# Sequential substitutions in a helical minibinder against a Bacillales dehydrogenase

The target is a dehydrogenase from Bacillales, and the chain used may be a single domain of it.

Target sequence: MSQLYRITRAFQENGESEASGISLEECKAYFASKPDFTYTTVFTVKGQTTMSIEGEFFMWSFGEAQIPFRHFQGDIYVSGTNKAVIPIMMEVAGDLRADVAEA

Starting binder sequence: DEEEEDDEDYFENHILLILWFALKEFAREGKNRREVRLLEKLVEELLKGEGNDERLWRILKKLIKKFFEFAEESGNPDFEEFFYALFKALD

Predicted starting complex, target first:
């Protein structure tokens, strides 16, 4: 029963002047203060082969898991597959004065 | 909670996440948009994770191979390399 989410300012009336949404600079500054997040420009998955994609990623460390929060075009995308991410996602949205919506 | 941490295989989930992230970029290009949307919808259904059977995974693998062939025709080497690596990772 997982959901796909985005942290977004797109639903805010007074956000029209900030139509770019959450800027990458703001995102980087915010996550830099969070010890459980690591910024990377490459998300890598290892298995029988290694696969990578470039992007703006803030990897949330939870135990042995690494869960990506991806900044793209003013939004932050997060998968709710691991339910532990949900409180963190809500905290991030609140701190960034944004909303959580279905992606 | 007992099985939820689950061994649902972080590998498969993370591969689907990589694909989901990539498809949002590729959907911005005007070429092959219908095929990109189909693949995106399938990936989203798999990420939502409800009792998906091996049939959906087989369809995904076939579509990924087809996209690798499209990528060769498009002349975008990053697109081509990505889908080749994705196909190998899912095999």
């Amino acid at each position: 029963m997982s959901q796909l989410y985005r942290i977004t300012r797109a639903f805010q009336e007074n956000g029209e002047s900030e139509a770019s949404g959450i800027s990458l600079e703001e995102c980087k500054a915010y996550f830099a203060s969070k010890p459980d997040f690591t910024y990377t420009t490459v998300f890598t998955v290892k298995g029988q082969t290694t696969m990578s994609i470039e992007g703006e990623f803030f990897m949330w460390s939870f135990g042995e898991a690494q869960i990506p929060f991806r900044h793209f075009q003013g939004d932050i995308y997060v998968s709710g597959t691991n339910k532990a991410v949900i409180p963190i996602m809500m905290e991030v949205a609140g701190d960034l004065r944004a909303d959580v919506a279905e992606a | 909670d007992e099985e939820e941490e689950d061994d649902e295989d972080y590998f498969e989930n993370h591969i689907l996440l990589i694909l989901w992230f990539a498809l949002k970029e590729f959907a911005r290009e005007g070429k092959n948009r219908r095929e990109v949307r189909l693949l995106e919808k399938l990936v989203e259904e798999l990420l939502k994770g409800e009792g998906n059977d091996e049939r959906l995974w087989r369809i995904l693998k076939k579509l990924i191979k087809k996209f690798f062939e499209f990528a060769e025709e498009s002349g975008n080497p990053d697109f081509e390399e990505f889908f080749y690596a994705l196909f190998k990772a899912l095999d």

All structures and binding effects described here are computed by a structural model; they are likely, but no experiment has verified them.

## 1. Lys24→Arg / Ala85→Leu

Trial 1 made two substitutions in the starting design, Lys24→Arg on helix 1 and Ala85→Leu on helix 4. The variant was predicted to bind more weakly, so the starting design was kept. Lys24 had rested against the target's Tyr77, while Ala85 sat at the edge of the interface near the target's Thr49 and Met51. The model gave no dependable placement for the variant, so its new contacts are unknown. Arginine keeps lysine's positive charge and leucine is merely larger and greasier than alanine, so the chemistry alone does not explain the loss.

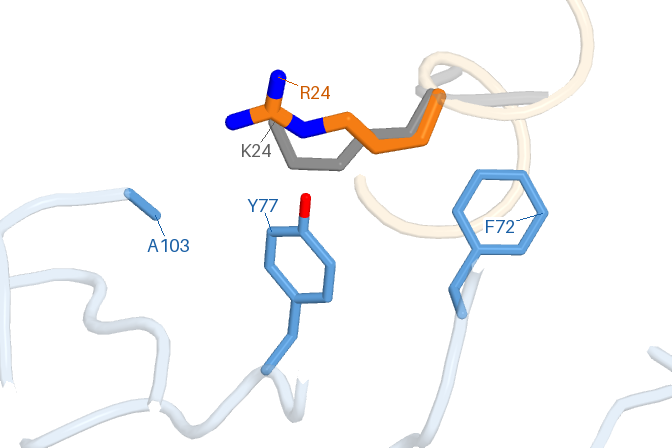
Close-up of Lys24→Arg with the target's Phe72, Tyr77 and Ala103; the old side chain is gray, the new one orange and the target's residues blue. These views use one predicted model apiece and draw its polar contacts as dashes; a bond that most other predictions lack is treated as absent in the text.

## 2. Ala22→Asp / Glu44→Asp / Lys48→Gln / Ala85→Asp

Trial 2 again started from the original design and combined Ala22→Asp on helix 1, Glu44→Asp and Lys48→Gln on helix 2, and Ala85→Asp on helix 4. Predicted binding was weaker, and the set was dropped. Before the change, Ala22 lay close to the target's Ile53, Glu44 rested on Leu4 of the target, and the backbone of Lys48 hydrogen-bonded with that of the target's Ser2. No reliable pose was available for the variant. One likely contributor is the negative charge placed beside greasy Ile53, though the four substitutions were not separated.

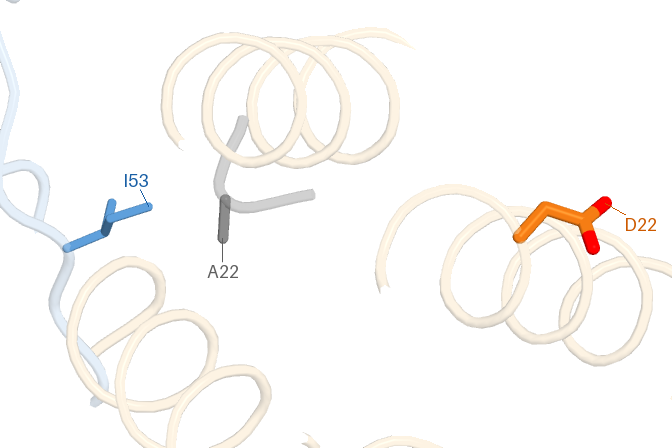
Close-up of Ala22→Asp, with the variant laid onto the earlier design's pose and the target's Ile53 drawn.

## 3. Tyr10→Phe / Ala22→Pro / Lys24→Arg

Trial 3 placed three substitutions on helix 1 of the starting design: Tyr10→Phe, Ala22→Pro and Lys24→Arg. The combination was expected to reduce affinity and was not carried forward. Tyr10 had lain against the target's Ala65, Ala22 near Ile53, and Lys24 against Tyr77. The variant's position on the target could not be predicted with confidence. Proline fits poorly in the middle of a helix, so Ala22→Pro may have disturbed the segment that carries most of the interface; the trial cannot confirm this.

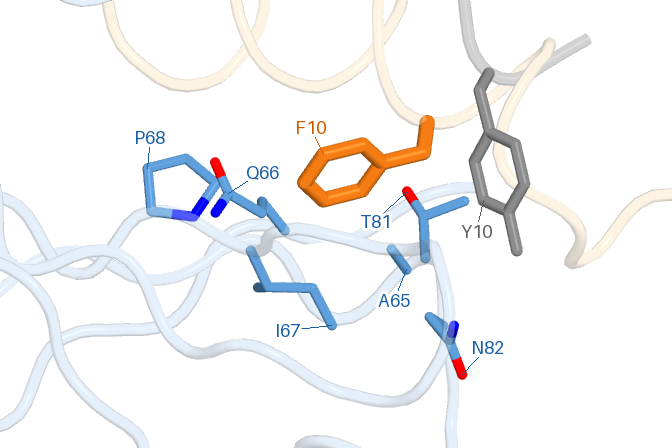
Close-up of Tyr10→Phe with the target's Ala65, Gln66, Ile67, Pro68, Thr81 and Asn82.

## 4. Lys24→Arg / Arg28→Tyr / Ala85→Leu

Trial 4 repeated the pair from trial 1 and added Arg28→Tyr, also on helix 1. Predicted binding was about level with the best design so far, which remained the starting design. Arg24 kept the contact with the target's Tyr77, and Leu85 settled against Met51. At position 28, arginine had touched the target's Gln73; tyrosine touched both Gln73 and Phe72. Since the other two substitutions alone had looked unfavorable, Tyr28 probably compensated for them, perhaps through its aromatic contact with Phe72.

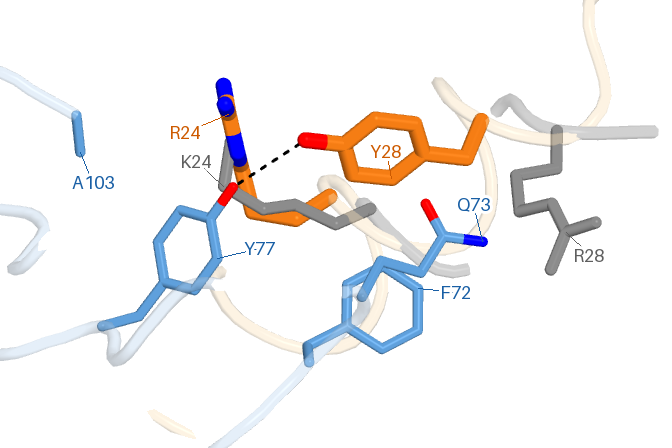
Close-up of Lys24→Arg and Arg28→Tyr with the target's Phe72, Gln73, Tyr77 and Ala103.

## 5. Phe82→Ile

Trial 5 tested a single substitution in the starting design, Phe82→Ile on helix 4. It left predicted affinity essentially unchanged, and the starting design stayed in place. Phe82 had lain against the target's Met51, whereas Ile82 lay against the neighboring Ile53. One greasy contact had replaced another, which probably accounts for the even result.

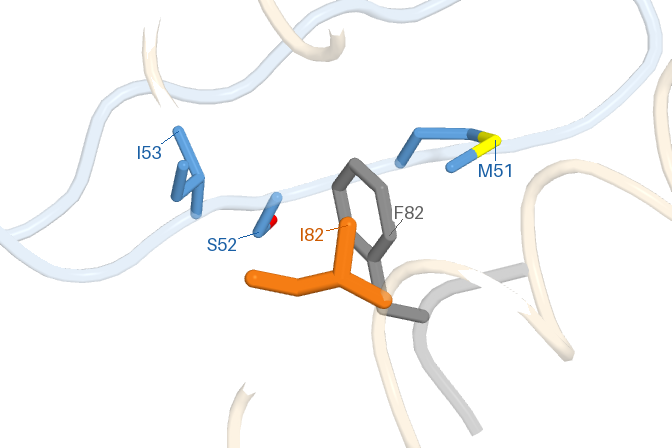
Close-up of Phe82→Ile with the target's Met51, Ser52 and Ile53.

## 6. Leu17→Val / Trp20→Ile / Leu47→Ser

Trial 6 changed three contact residues of the starting design: Leu17→Val and Trp20→Ile on helix 1, and Leu47→Ser on helix 2. The variant was predicted to bind more weakly and was set aside. Leu17 had touched the target's Pro68 and Ser79; Trp20 had covered Leu4, Tyr77 and Ala103; and Leu47 had also met Leu4. The variant had no trustworthy pose. All three replacements are smaller, so lost greasy surface is a reasonable explanation, but the share of each is unknown.

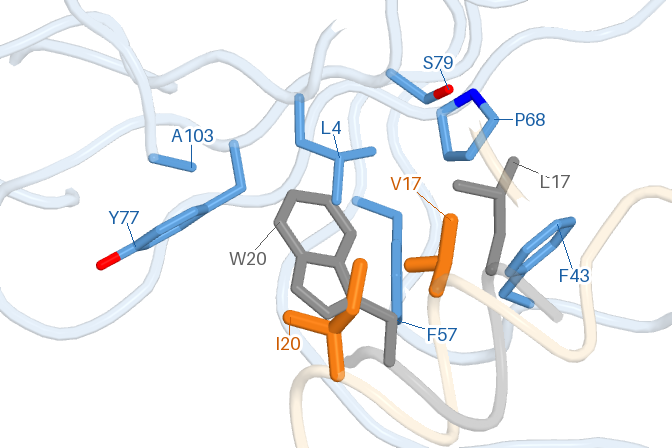
Close-up of Trp20→Ile and Leu17→Val, with the variant laid onto the earlier design's pose and the target's Leu4, Phe43, Phe57, Pro68, Tyr77, Ser79 and Ala103 drawn.

## 7. His14→Arg

Trial 7 made one substitution in the starting design, His14→Arg on helix 1. Predicted binding was stronger, and the variant became the best design so far. The position's own contacts did not change: both side chains touched the target's Phe43 and Val45 and hydrogen-bonded to the backbone of Gln66. Differences appeared nearby, where Leu17 gained contact with Phe43, Ile18 with Ser52 and Phe21 with Ile53, while Glu25 lost contact with Phe72. A slightly better fit of helix 1 may underlie the gain, since the direct contacts do not explain it.

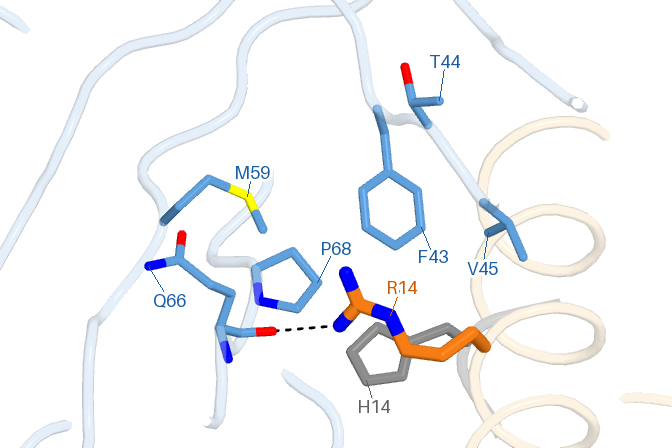
Close-up of His14→Arg with the target's Phe43, Thr44, Val45, Met59, Gln66 and Pro68.

## 8. Tyr10→Asn / Leu17→Lys / Phe21→Tyr / Leu86→Met

Trial 8 started from the Arg14 design and introduced Tyr10→Asn, Leu17→Lys and Phe21→Tyr on helix 1, plus Leu86→Met on helix 4. Predicted binding was much weaker, so the Arg14 design was retained. Leu17 had been in contact with the target's Phe43 and Pro68, and Phe21 with Phe43, Ile53, Phe57, Pro68 and Arg70. Leu86 had touched Met51, and Tyr10 was only marginally near Gln66. The model could not place the variant confidently. A charged lysine is a poor match for the greasy surroundings of position 17, which may explain part of the large loss.

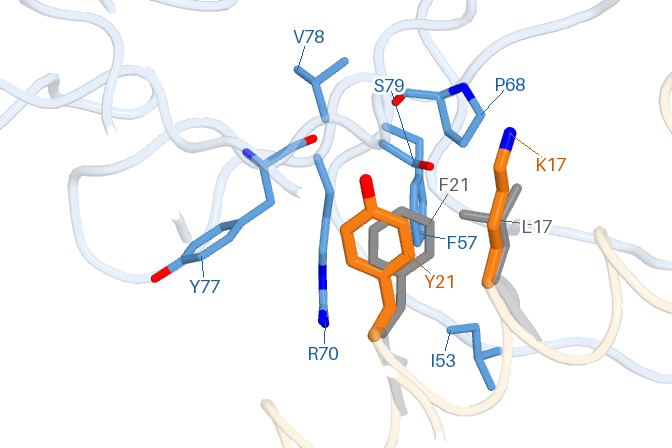
Close-up of Phe21→Tyr and Leu17→Lys, with the variant laid onto the earlier design's pose and the target's Ile53, Phe57, Pro68, Arg70, Tyr77, Val78 and Ser79 drawn.

## 9. Leu17→Gly / Arg28→Lys

Trial 9 combined Leu17→Gly and Arg28→Lys, both on helix 1 of the Arg14 design. The pair was expected to reduce affinity greatly and was not adopted. Leu17 had contacted the target's Phe43 and Pro68, and Arg28 had contacted Phe72 and Gln73. No firm pose emerged for the variant. Glycine has no side chain with which to cover Phe43 and Pro68, a likely source of loss, although Lys28 was not tested separately.

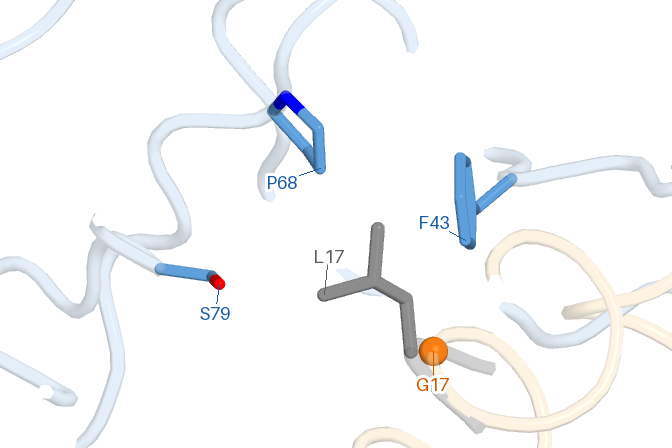
Close-up of Leu17→Gly, with the variant laid onto the earlier design's pose and the target's Phe43, Pro68 and Ser79 drawn.

## 10. Arg14→Gln / Ile18→Leu / Arg28→Phe

Trial 10 made three substitutions on helix 1 of the Arg14 design: Arg14→Gln, Ile18→Leu and Arg28→Phe. The variant was predicted to bind more tightly and became the best design so far. Gln14 gave up contact with the target's Phe43 but kept Val45 and the hydrogen bond to the backbone of Gln66. Leu18 retained every contact of Ile18, with Phe43, Val45, Met51, Ser52 and Ile53. Phe28 showed no lasting contact, although Arg28 had touched Phe72 and Gln73. Elsewhere, Tyr10 gained a hydrogen bond to the backbone of Gln66, which may have helped; the trial does not show which substitution was responsible.

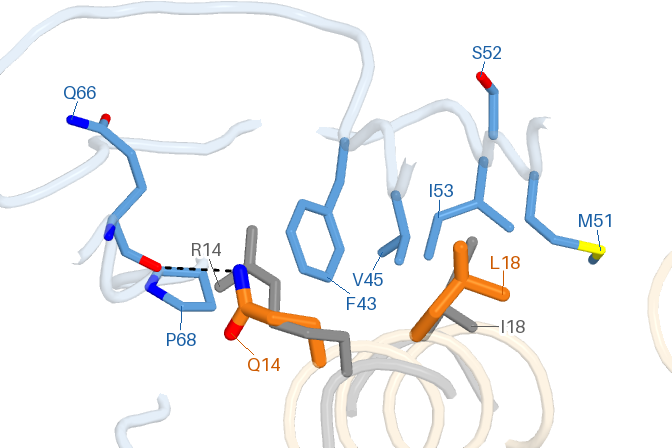
Close-up of Ile18→Leu and Arg14→Gln with the target's Phe43, Val45, Met51, Ser52, Ile53, Gln66 and Pro68.

## 11. Phe11→His / Leu17→Phe / Phe82→Trp

Trial 11 added Phe11→His and Leu17→Phe on helix 1 and Phe82→Trp on helix 4 to the trial 10 design. Predicted binding was far weaker, and that design was kept. Phe17 held Phe43 and Pro68 of the target and also reached Ser79 and Thr81. Trp82 kept Met51 and added a hydrogen bond to the backbone of Ser52. His11, however, lost the contacts Phe11 had made with Val45, Lys46 and Gly47, leaving a hydrogen bond to the backbone of Lys46. Replacing a greasy ring with a more polar one may have been costly, but the larger residues at 17 and 82 could also have contributed.

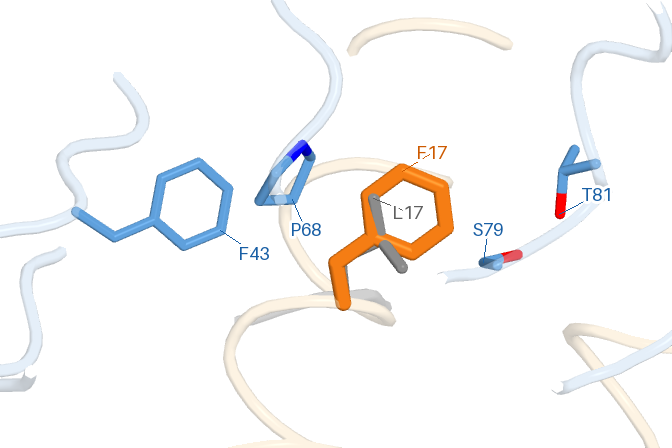
Close-up of Leu17→Phe with the target's Phe43, Pro68, Ser79 and Thr81.

## 12. Phe21→Tyr / Lys24→Gln / Glu25→Asp / Ala89→Phe

Trial 12 took the trial 10 design and changed Phe21→Tyr, Lys24→Gln and Glu25→Asp on helix 1, and Ala89→Phe on helix 4. The set was expected to enhance affinity, and it was carried forward. Tyr21 kept the contacts of Phe21, touched the target's Tyr77 and hydrogen-bonded to the backbones of Pro68 and Tyr77. Gln24 still met Phe72 and Tyr77 and gained a hydrogen bond to Arg70, while Asp25 preserved the salt bridge to Arg70. Ala89 had been marginal; Phe89 covered Val45, Gly47, Thr49, Thr50 and Met51. That added aromatic surface is a plausible contributor, but the four effects were not isolated.

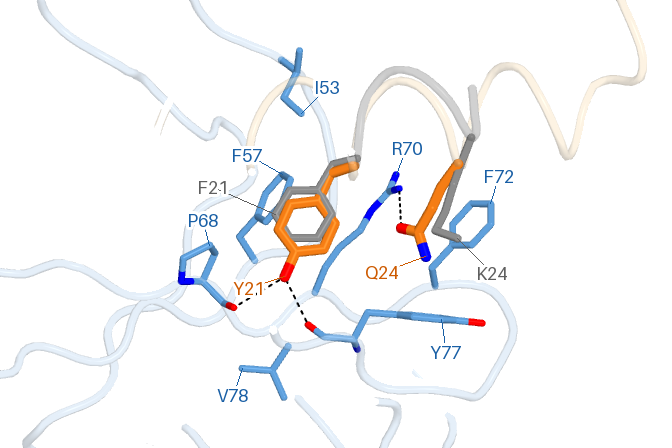
Close-up of Phe21→Tyr and Lys24→Gln with the target's Ile53, Phe57, Pro68, Arg70, Phe72, Tyr77 and Val78.

## 13. Tyr10→Phe / Glu44→Lys / Trp57→Ile

Trial 13 altered the trial 12 design at three helices: Tyr10→Phe on helix 1, Glu44→Lys on helix 2 and Trp57→Ile on helix 3. Predicted binding was much weaker, and the trial 12 design remained the best. Lys44 kept contact with the target's Leu4 and added a hydrogen bond to the backbone of Ala103. Position 57 had no steady target contact before or after. Tyr10 had touched Ala65 and hydrogen-bonded to the backbone of Gln66, whereas Phe10 did neither. Phenylalanine lacks the hydroxyl needed for that bond, which may explain some of the loss.

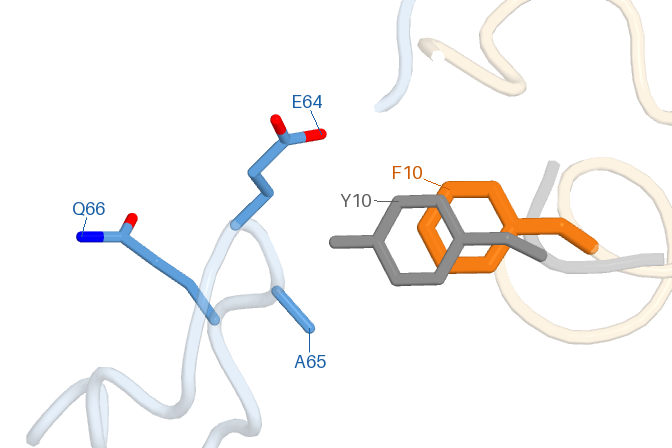
Close-up of Tyr10→Phe with the target's Glu64, Ala65 and Gln66.

## 14. Glu3→Asp / Tyr21→Phe

Trial 14 modified the trial 12 design with Glu3→Asp, in a loop near the start of the chain, and Tyr21→Phe on helix 1. The variant was predicted to bind more tightly and replaced its parent as the best design so far. Position 3 touched nothing on the target in either form. Phe21 lost the contact with Tyr77 and the side-chain hydrogen bonds to the backbones of Pro68 and Tyr77. It retained Phe43, Phe57, Pro68 and Arg70, along with its own backbone's hydrogen bond to Arg70. The contacts alone would not have suggested a gain; possibly the tyrosine hydroxyl cost more to bury than its bonds returned.

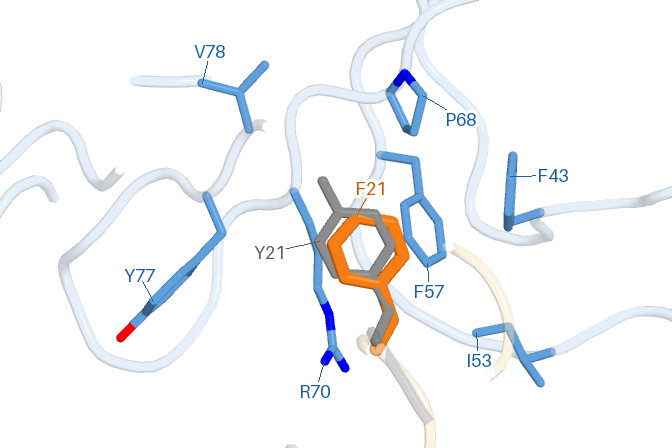
Close-up of Tyr21→Phe with the target's Phe43, Ile53, Phe57, Pro68, Arg70, Tyr77 and Val78.

## 15. Phe82→Tyr

Trial 15 made the single substitution Phe82→Tyr on helix 4 of the trial 14 design. It was expected to reduce affinity greatly, so the trial 14 design stood. Tyr82 still touched the target's Met51 and Ile53 and even gained a hydrogen bond to the backbone of Ser52. The added polar hydroxyl may be poorly tolerated beside these greasy residues, at a cost the new bond did not repay.

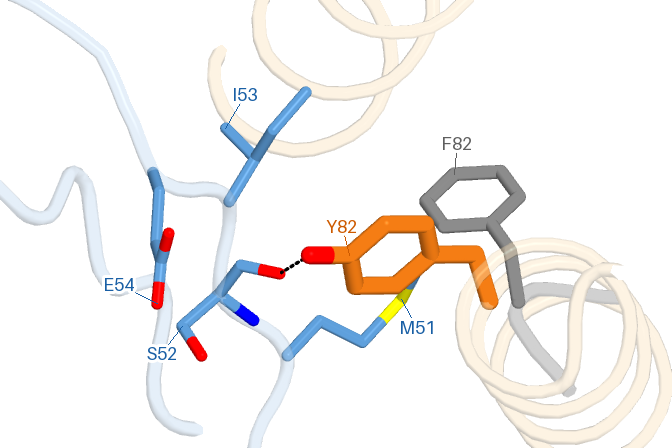
Close-up of Phe82→Tyr with the target's Met51, Ser52, Ile53 and Glu54.

## 16. Ile15→Val / Phe82→Tyr / Tyr84→Lys

Trial 16 returned to the trial 14 design and joined Phe82→Tyr with Ile15→Val on helix 1 and Tyr84→Lys on helix 4. Predicted binding was far weaker, and the set was rejected. Residue 15 remained marginal to the target's Val45, and residue 84 had no steady contact in either form. Tyr82 kept Met51 but lost Ile53, and Asn13 lost its contact with Thr81. Tyr82 alone had already been predicted to cause a large loss, so its polarity may suffice as an explanation; the other two effects remain unresolved.

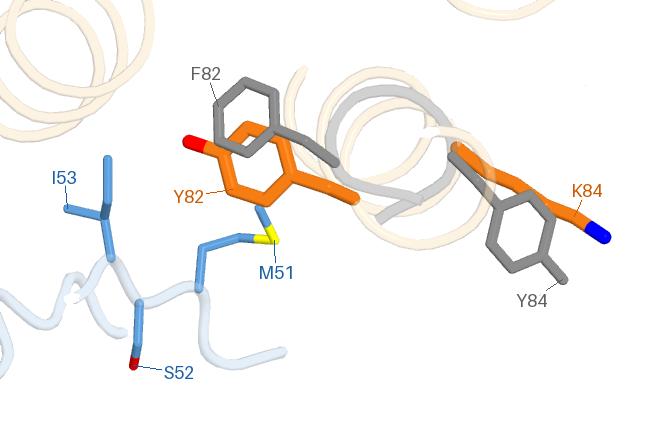
Close-up of Phe82→Tyr and Tyr84→Lys with the target's Met51, Ser52 and Ile53.

## 17. Lys88→Asp

Trial 17 tested Lys88→Asp alone, on helix 4 of the trial 14 design. The variant was predicted to bind more weakly and was not retained. Neither side chain made a steady contact with the target, so the contacts do not explain the result. The substitution reverses a charge, and charge can act over a distance, but this remains a tentative explanation.

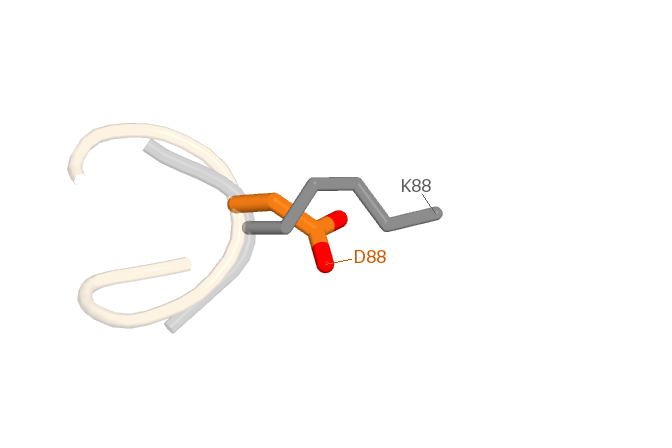
Close-up of Lys88→Asp, with no target residue close enough to be drawn.

## 18. Phe82→Tyr / Ala85→Asn

Trial 18 paired Phe82→Tyr with Ala85→Asn, both on helix 4 of the trial 14 design. Predicted binding was much weaker, and the trial 14 design was kept. Tyr82 held Met51 but lost Ile53, Asn85 stayed as marginal to Met51 as alanine had been, and Phe11 lost contact with the target's Lys46. The result again fits a penalty for polarity at position 82, while any separate effect of Asn85 is unknown.

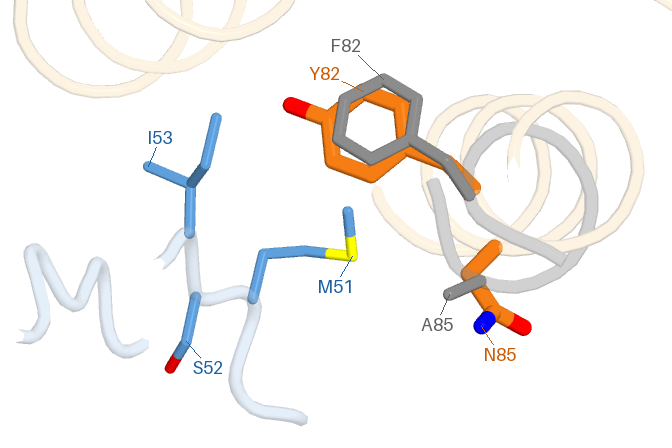
Close-up of Phe82→Tyr and Ala85→Asn with the target's Met51, Ser52 and Ile53.

## Final design and what the target favors

The overall best was the trial 14 design, predicted to bind far more tightly than the starting design. It differs from the start by Glu3→Asp, His14→Gln, Ile18→Leu, Lys24→Gln, Glu25→Asp, Arg28→Phe and Ala89→Phe.

Final binder sequence: DEDEEDDEDYFENQILLLLWFALQDFAFEGKNRREVRLLEKLVEELLKGEGNDERLWRILKKLIKKFFEFAEESGNPDFEEFFYALFKFLD

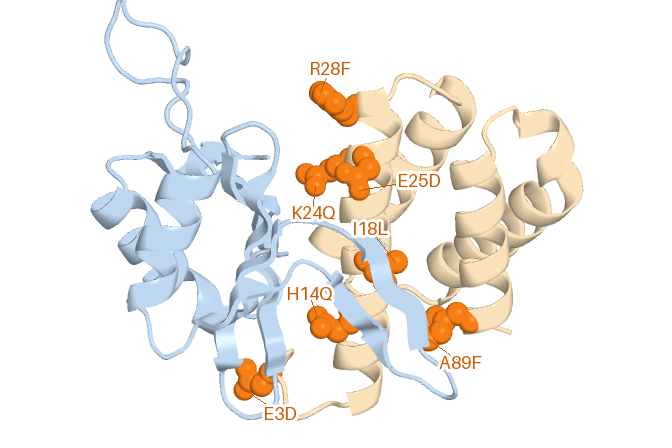
The whole final complex, with the target pale blue, the binder pale orange and the side chains that differ from the start shown as orange spheres.

The predictions favor a greasy helix 1 face against the target's Phe43, Val45, Met51, Ile53, Phe57 and Pro68, supplied by Phe11, Leu17, Leu18 and Phe21. Leucine looks best at 17: valine, lysine, glycine and phenylalanine all appeared in weaker variants, though never alone. Position 21 favors phenylalanine, with tyrosine less certain because it also appeared in an improved set.

Polar groups are favored where they have partners. Position 14 suits a side chain that hydrogen-bonds to the backbone of Gln66; arginine improved on histidine, and glutamine came with a further gain. Tyr10 can reach the same backbone, and its replacements appeared only in weaker sets. An acid at 25 pairs with the target's Arg70, which Gln24 can also engage. An aromatic residue at 28 is a reasonable choice near Phe72 and Gln73.

At the edge of the interface, Trp20 and Leu47 cover the target's Leu4, and shrinking them together looked unfavorable. On helix 4, Phe89 offers broad contact around Met51. Position 82 should stay greasy: isoleucine matched phenylalanine in the starting design, but tyrosine was strongly disfavored, even alone.

The predictions also advise against aspartate at 88 and, less certainly, against proline or aspartate at 22. More contacts or hydrogen bonds did not reliably mean stronger predicted binding; a polar group in a greasy site can cost more than its new bond returns.